The starting design is a nanobody that sits against the strands and neighboring loops of an LTD domain-containing protein from Amphimedon queenslandica, holding on mainly through CDR2 and CDR3. All structures here are computed models of the two proteins together, so every binding outcome is a prediction, not a measurement.

Target sequence: MSSGGDLTLQVTLCETVNIPPYSELETLSSVNDFSSQVGDWLLEDSLLGSKRINATTARAIITPNSHVVVRLINPTDTPVTIYKSTRVASITKLPQVNLCGVSQSTAIP

Starting nanobody: QVQLVESGGGLVQAGGSLRLSCAASGSLFNRFSMGWYRQAPGKQREVVATSFPRFPNVYADSVKGRFTISRDNDKNTVDLQMNNLKPEDTADYYCRAYRARNDYDPEEYWGQGTQVTVSS

Backbone model:
């Protein structure tokens, strides 16, 4: 549930990236207007509605910093370029109810 | 290094089904995008299906509704269930693992393939 009082911060790419067809890329991004924040936040895609960019930013639960790593996914058959400073995601503070978070990966047996 | 080994190929009549399996050895399987590709004799290799970590699967138009990709992070396998097979599905089928991080060279691994032949 989002309310009109919840804080939302924009996340923009630090560098221009190229993503091959049917591929993904983890890349560093900047949290705009970041100030000291606590707790877990939900990172969500801001690209899906764009008719000019055929890529998606994967959802994640993060502890925000001035920079975060985002995962960009190109699900199409053509390469995608996303330019520096493009808004690729937004982050909003999660409510205090428990949500399933992103786990650390375990060693592959 | 990640090694990929495909299995499950063979000869099947049109309308039949096969299940291909790709077993991965090496680290961090759950962080790789996994895909199935195919190459018919004299043709270019083409995508069949892609499984992205925590994202919906993507399929080539020619196989939508007939093929299903699935991933098992506990067994480090990615499978391709192929139903209602047609002669045009005849090809070598290859497993792909791909991971990229901006400050590192991309990691891309391919298996050696498994042959599928669909007879009329």
């Amino acid at each position: 549930m989002s309310s009109g009082g919840d804080l939302t911060l924009q996340v923009t790419l630090c560098e221009t990236v190229n993503i091959p067809p049917y591929s993904e890329l983890e890349t560093l991004s900047s949290v705009n207007d970041f100030s000291s924040q606590v707790g877990d936040w939900l990172l969500e895609d801001s690209l899906l509605g764009s008719k000019r960019i055929n890529a998606t930013t994967a959802r994640a639960i993060i502890t925000p910093n001035s920079h975060v790593v985002v995962r960009l996914i190109n699900p199409t058959d053509t390469p995608v370029t996303i330019y520096k400073s493009t808004r690729v995601a937004s982050i909003t503070k999660l409510p205090q109810v428990n949500l399933c978070g992103v786990s650390q990966s375990t060693a592959i047996p | 290094q990640v090694q990929l080994v495909e299995s499950g190929g063979g000869l099947v009549q049109a309308g039949g089904s096969l299940r291909l399996s790709c077993a991965a050895s090496g680290s961090l399987f759950n962080r790789f995008s996994m895909g199935w590709y195919r190459q018919a004799p004299g043709k270019q290799r083409e995508v069949v299906a892609t499984s992205f970590p925590r994202f919906p699967n993507v399929y080539a138009d020619s196989v939508k509704g007939r093929f299903t990709i699935s991933r098992d992070n506990d067994k480090n396998t990615v499978d391709l269930q192929m139903n209602n097979l047609k002669p045009e599905d005849t090809a070598d089928y290859y497993c792909r693992a791909y991971r990229a991080r901006n400050d590192y060279d991309p990691e891309e691994y391919w298996g050696q393939g498994t042959q599928v032949t669909v007879s009329s």

Residues are numbered sequentially along each chain, not by an antibody scheme. In the binder's CDR2, Phe52 lies against target Tyr22, Ser23, Ile73 and Pro75, while Phe55 covers target Thr56 and Ile73. Binder Val58 and the framework's Val47 also rest on target Tyr22. The backbone of binder Pro53 hydrogen bonds to target Arg71, with binder Arg54 close by.

In CDR3, binder Ala100 and Asn102 pair backbone to backbone with target Glu26, Arg96 hydrogen bonds to target Ser23 and the Tyr22 backbone, and Tyr98 leans on target Ser23. CDR1 adds a hydrogen bond from Ser33 to target Glu24. Each round is built on and compared with the reference, the best design so far, which is initially this one.

Round 1 swaps binder Phe52 to Gly and Phe55 to Asp, and is predicted to impair binding severely. The model no longer places the nanobody reliably. Both rings that cover target Ile73 are gone, and a charge is introduced where they met a largely nonpolar surface, though the two effects cannot be separated.

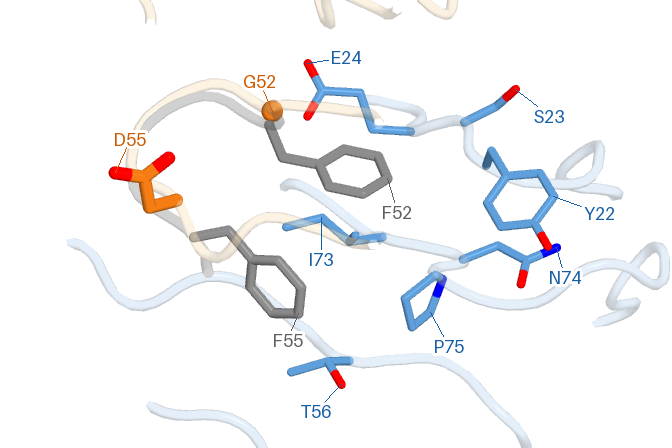
Phe52 to Gly and Phe55 to Asp, laid onto the earlier pose, with old side chains gray, new ones orange and target residues such as Tyr22, Ile73 and Pro75 blue. Dashes in these pictures mark polar contacts in a single prediction; only those that persist from model to model count as bonds in the text.

In round 2, binder Phe55 to Leu with Tyr98 to Phe is computed to be strongly unfavorable. The original residues touch target Thr56 and Ile73, and target Ser23, respectively. Both swaps are chemically mild, yet the variant has no dependable docking, so there are no new contacts to show which is responsible.

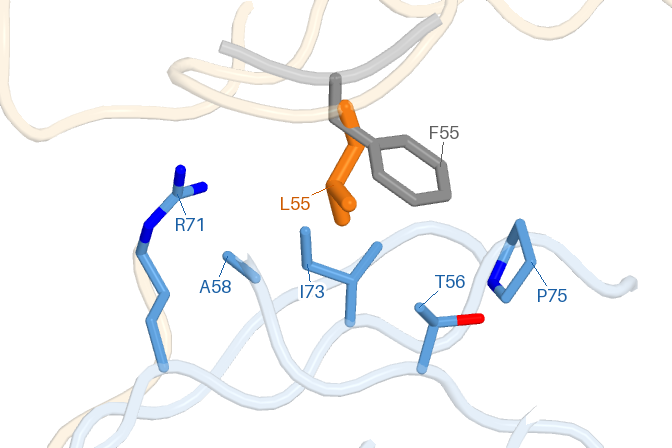
Phe55 to Leu, overlaid on the earlier pose beside target Thr56, Ile73 and Pro75.

Round 3 combines binder Phe52 to His with Arg96 to Ile and is predicted to impair binding greatly. The placement of the nanobody is again uncertain. Histidine offers a more polar ring to target Tyr22, Ile73 and Pro75, and isoleucine cannot make the arginine's hydrogen bonds to target Tyr22 and Ser23. Either could contribute.

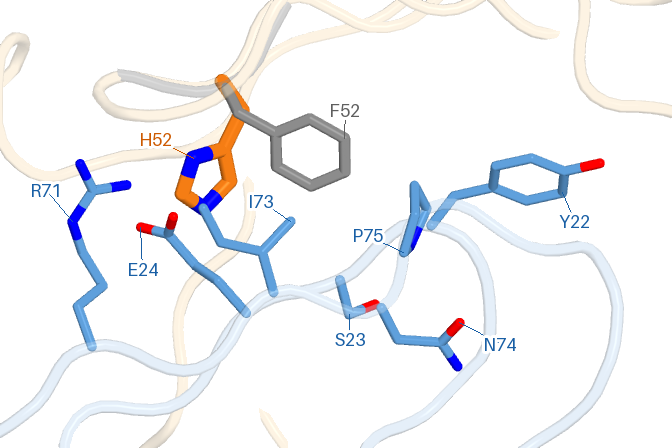
Phe52 to His, superimposed on the earlier pose near target Tyr22, Ser23, Ile73 and Pro75.

Binder Arg54 to Ser, in round 4, is predicted to improve binding. The arginine holds a positive charge near target Arg71, whereas the serine hydrogen bonds to target Glu24 through both side chain and backbone. Trading repulsion for a short polar contact is the likely benefit. Elsewhere, binder Phe55 reaches target Pro75, binder Thr50 meets target Tyr22, and binder Ser33 moves its bond to the backbone of target Glu24. This variant becomes the reference.

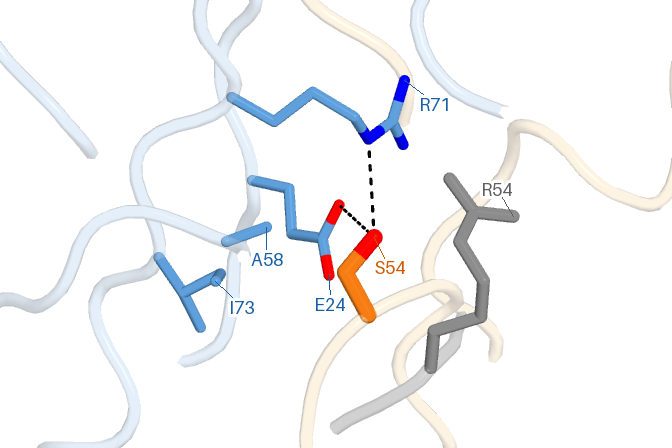
Arg54 to Ser, with target Glu24, Ala58, Arg71 and Ile73.

Round 5 changes binder Arg99 to Lys and Ala100 to Asn, a pair computed to be unfavorable. In the reference, Arg99 forms a salt bridge with target Glu26, but the lysine finds no lasting partner. Asn100 keeps the alanine's contacts with target Leu25 and Glu26. The missing bridge is a plausible cause, although binder Ser54 and Arg96 also lose hydrogen bonding and neither swap is tested alone.

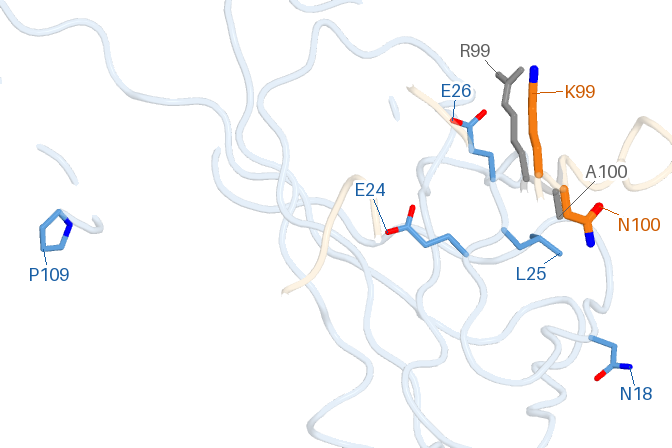
Arg99 to Lys and Ala100 to Asn, near target Glu24, Leu25 and Glu26.

For round 6, binder Tyr98 to Asp is predicted to impair binding. The ring rests on target Pro20 and Ser23 in the reference, while the aspartate only hydrogen bonds to Ser23. Binder Ala100 picks up target Pro20 and Glu24, but binder Ser33, Thr50 and Arg96 give up contacts along the same strand. A short, negative side chain may be poorly suited to a strand that already carries Glu24 and Glu26.

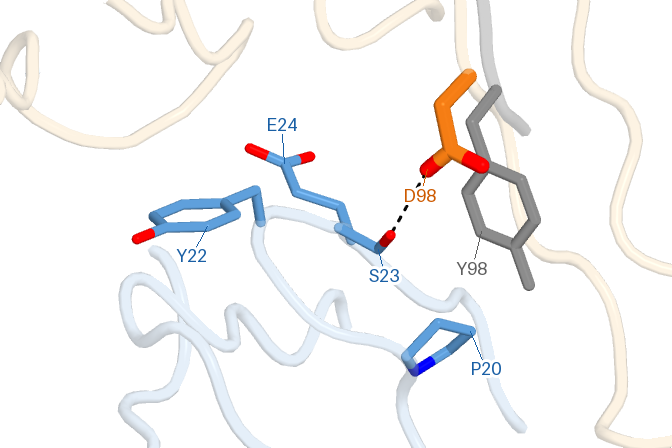
Tyr98 to Asp, with target Pro20, Tyr22, Ser23 and Glu24.

Round 7 takes binder Tyr98 to Arg and is predicted to leave binding about unchanged. The long side chain still lies along target Pro20 and Ser23 and adds a hydrogen bond to the target's Pro21 backbone. Gains and losses nearby appear to cancel: binder Ala100 makes more contact, while binder Arg96 loses target Ser23 and binder Arg99 its salt bridge. A ring thus seems dispensable here, but the reference keeps Tyr98.

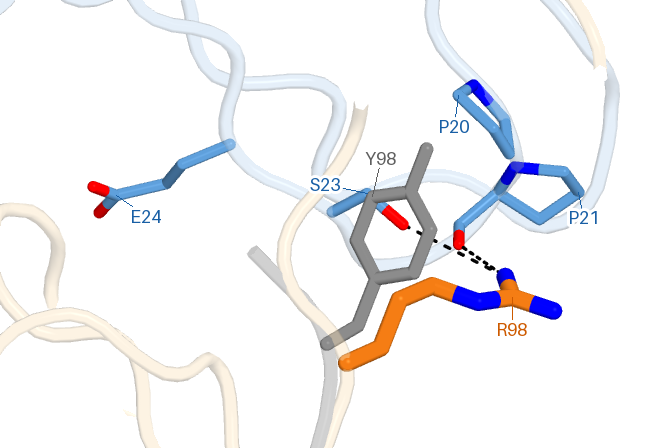
Tyr98 to Arg, alongside target Pro20, Pro21, Ser23 and Glu24.

In round 8, binder Ser33 to Thr and Asn102 to Ser are together computed to be favorable. Ser102 does what the asparagine does in the reference, hydrogen bonding to target Glu15 and Thr27, resting on Thr27 and pairing with the Glu26 backbone. Thr33 gives up the bond to target Glu24 and only grazes that strand, and binder Thr50 and Arg96 also shed contacts. These changes do not explain the gain. Both swaps are carried into the new reference.

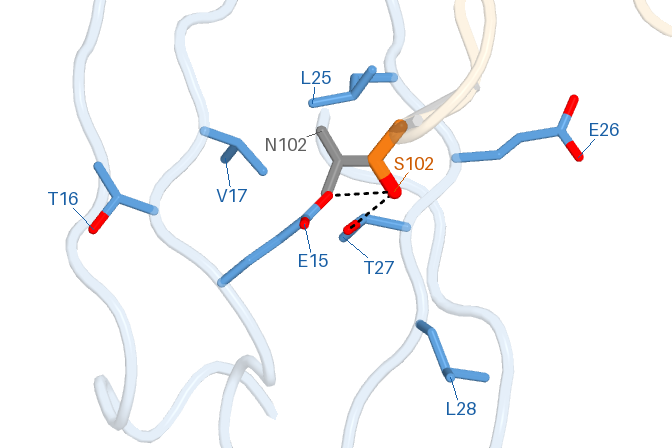
Asn102 to Ser, with target Glu15, Glu26 and Thr27 among its neighbors.

Round 9 swaps binder Phe52 to Leu, which is predicted to impair binding. Leucine keeps target Ser23 and Pro75 and touches Glu24, but lets go of Tyr22 and Ile73, although binder Ser54 now meets the latter. Hydrophobic character alone seems insufficient, and the broad phenyl ring probably spans this patch better.

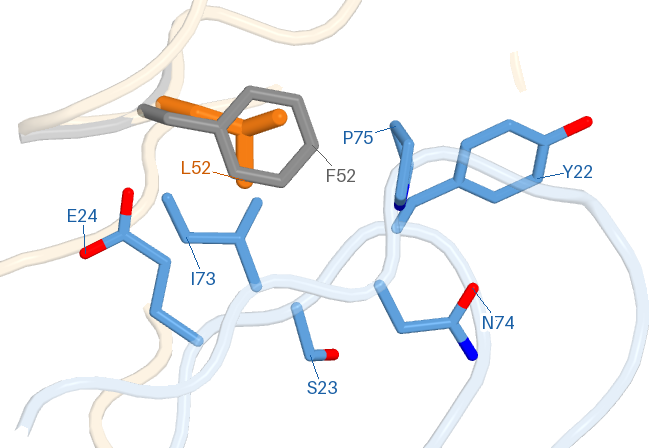
Phe52 to Leu, amid target Tyr22, Ser23, Glu24, Ile73 and Pro75.

Binder Phe52 to Gly, on its own in round 10, is computed to be highly unfavorable. No trustworthy arrangement of the complex emerges. Glycine leaves no side chain to cover target Tyr22, Ser23, Ile73 and Pro75 and may also loosen CDR2, which suggests that this swap could by itself account for round 1.

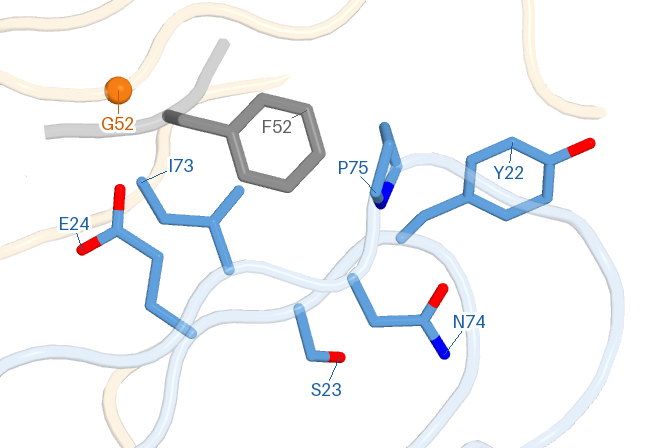
Phe52 to Gly, shown with target Tyr22, Ser23, Ile73 and Pro75.

Round 11 pairs binder Phe52 to Asn with Arg99 to Lys and is predicted to impair binding sharply. The model cannot settle on a position for the nanobody. A small amide is probably a poor substitute for the ring on target Ile73 and Pro75, and the lysine may forfeit the bridge to target Glu26, as in round 5.

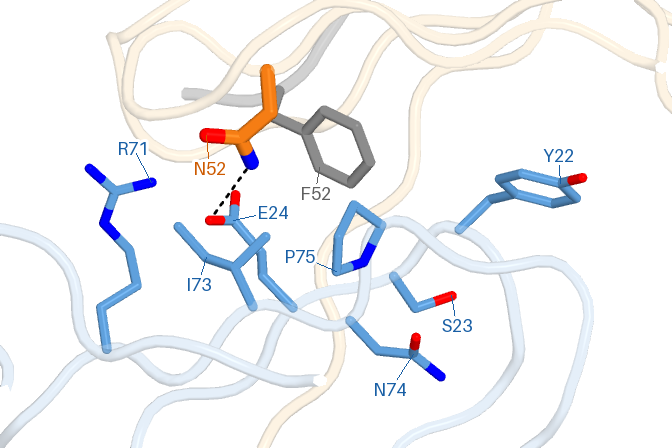
Phe52 to Asn, near target Tyr22, Ser23, Ile73 and Pro75.

In round 12, binder Phe55 to Leu is computed to be very unfavorable. Leucine stays on target Ile73 and Pro75 but no longer reaches Thr56, and added contacts from binder Phe52 and Ser54 do not compensate. The penalty is large for so modest a change in contacts, suggesting that the ring's reach or flat shape matters. This swap may also be enough to explain round 2.

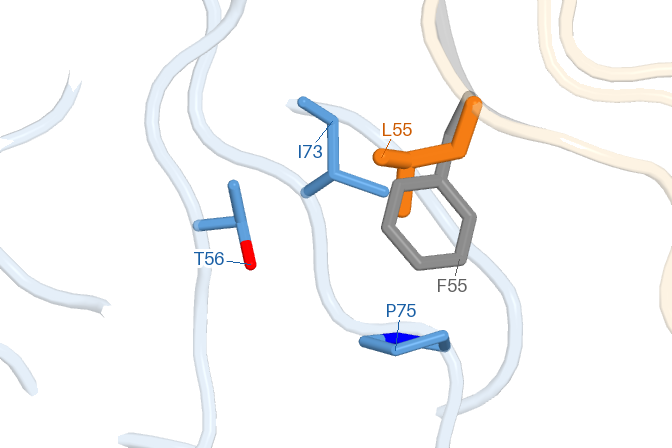
Phe55 to Leu, facing target Thr56, Ile73 and Pro75.

Round 13, binder Arg31 to Tyr, is computed to be roughly neutral. This CDR1 arginine sits near the like charge of target Arg71, and the tyrosine lies against that residue instead. The contacts look better and do not explain the lack of gain, though the repulsion may simply be weak here. The reference keeps Arg31.

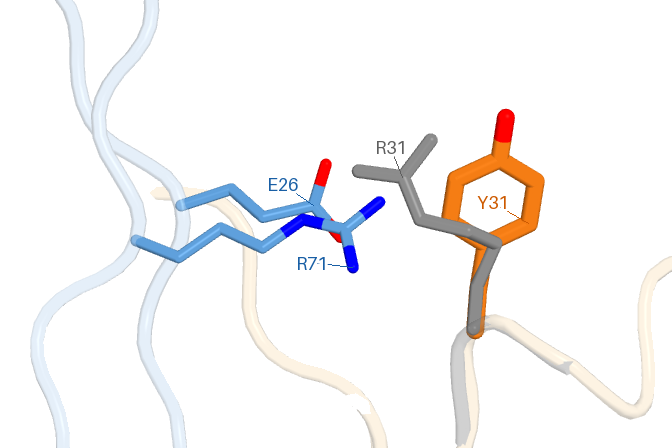
Arg31 to Tyr, with target Glu26 and Arg71.

Swapping binder Arg31 to Lys and Phe52 to Ile in round 14 is predicted to impair binding heavily. Lys31 just brushes target Glu24, and of the phenylalanine's target partners Ile52 retains only Ile73. Binder Pro53 and Ser54 lose their hold on target Glu24, while new hydrogen bonds join Pro53 to target Arg71 and binder Thr33 to Glu24. The earlier single swaps make position 52 the likelier source of the penalty.

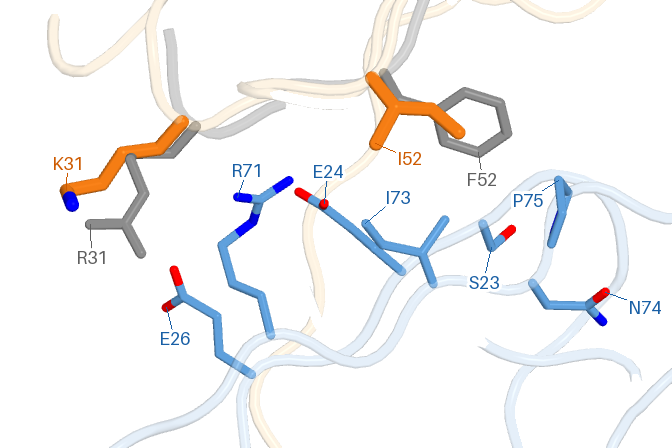
Arg31 to Lys and Phe52 to Ile, with target Glu24, Arg71, Ile73 and Pro75.

Round 15 brings binder Tyr98 to Gly and Ser102 to Pro, and is computed to be unfavorable. Gly98 no longer reaches target Pro20 or Ser23. Pro102 lies against target Val17, Leu25 and Thr27 but, lacking a hydroxyl and a backbone NH, makes none of the serine's hydrogen bonds. Binder Arg99, Ala100 and Arg101 all lose target Glu26 as well. Disrupted strand pairing is a reasonable explanation, though the glycine may share the blame.

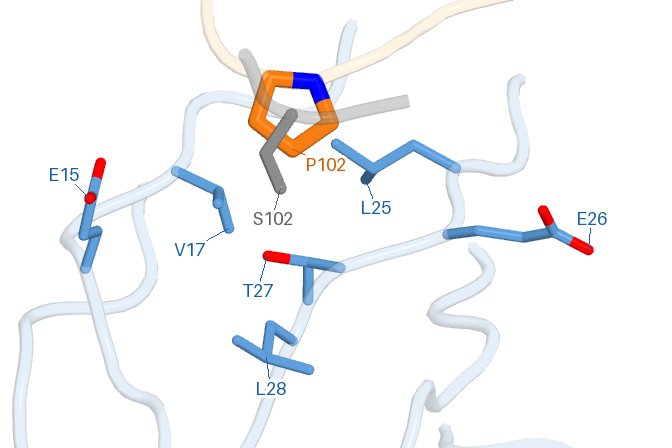
Ser102 to Pro, beside target Glu15, Val17, Leu25, Glu26 and Thr27.

In round 16, binder Phe52 to Tyr with Phe55 to Tyr is predicted to impair binding drastically. No reliable docking remains, although each ring gains only a hydroxyl. The surface around target Ile73 and Pro75 may lack room or a polar partner for at least one of them.

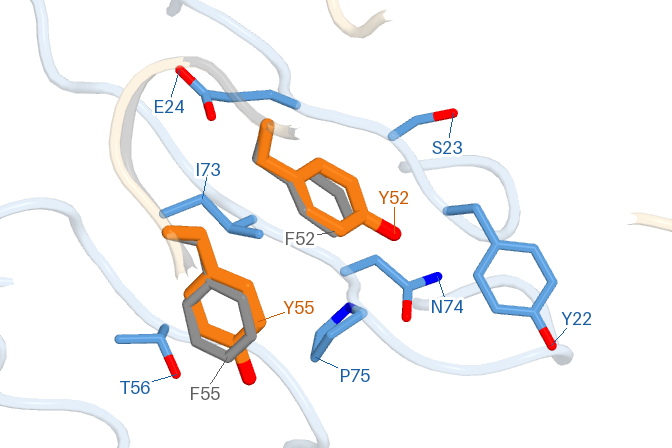
Phe52 to Tyr and Phe55 to Tyr, laid onto the earlier pose by target Tyr22, Thr56, Ile73 and Pro75.

Round 17 swaps binder Tyr98 to Leu and Ala100 to Ile, and is predicted to improve binding. Leu98 leaves target Pro20 and only skims Ser23. Ile100 takes over Pro20 while keeping the alanine's packing on target Leu25 and its backbone pairing with Glu26. The larger nonpolar side chain plausibly fills this spot better, but neither swap is isolated. Both enter the reference.

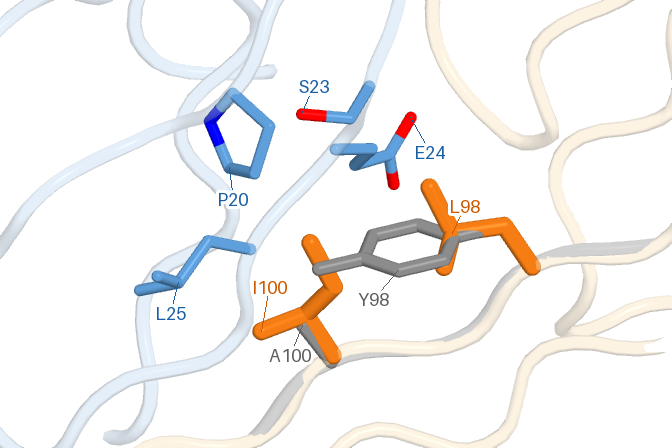
Tyr98 to Leu and Ala100 to Ile, with target Pro20, Ser23, Glu24 and Leu25.

The round 17 design is the best overall, carrying Ser33 to Thr, Arg54 to Ser, Tyr98 to Leu, Ala100 to Ile and Asn102 to Ser. It is predicted to bind far better than the starting nanobody, and its interface is modeled with confidence.

Final nanobody: QVQLVESGGGLVQAGGSLRLSCAASGSLFNRFTMGWYRQAPGKQREVVATSFPSFPNVYADSVKGRFTISRDNDKNTVDLQMNNLKPEDTADYYCRALRIRSDYDPEEYWGQGTQVTVSS

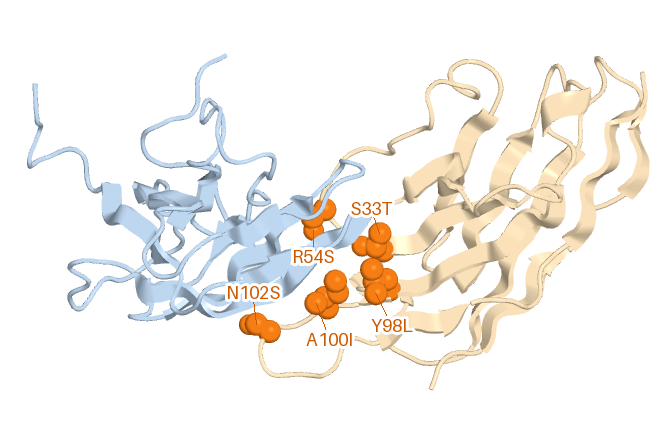
The whole final complex, with the target pale blue, the binder pale orange and side chains that differ from the start as orange spheres.

Against this target, the predictions favor above all phenylalanines at binder positions 52 and 55, covering the patch formed by target Tyr22, Thr56, Ile73 and Pro75. Every variant that alters either ring fares worse, even with leucine or a pair of tyrosines. Between them, binder position 54 does better with a small polar residue that hydrogen bonds to target Glu24 than with a positive charge beside target Arg71.

In CDR3, the predictions favor intact backbone pairing of binder positions 100 and 102 with target Glu26. The best combination has a branched nonpolar residue at 100 over target Pro20 and Leu25, a small hydrogen-bonding residue at 102 for target Glu15 and Thr27, and arginines at 96 and 99 for the target's Tyr22 backbone and Glu26 side chain. These preferences rest on paired swaps and are less certain. Binder position 98 is more forgiving, accepting tyrosine, arginine or, alongside Ile100, leucine. Aspartate is best avoided there, as are changes that pull CDR3 away from target Glu26.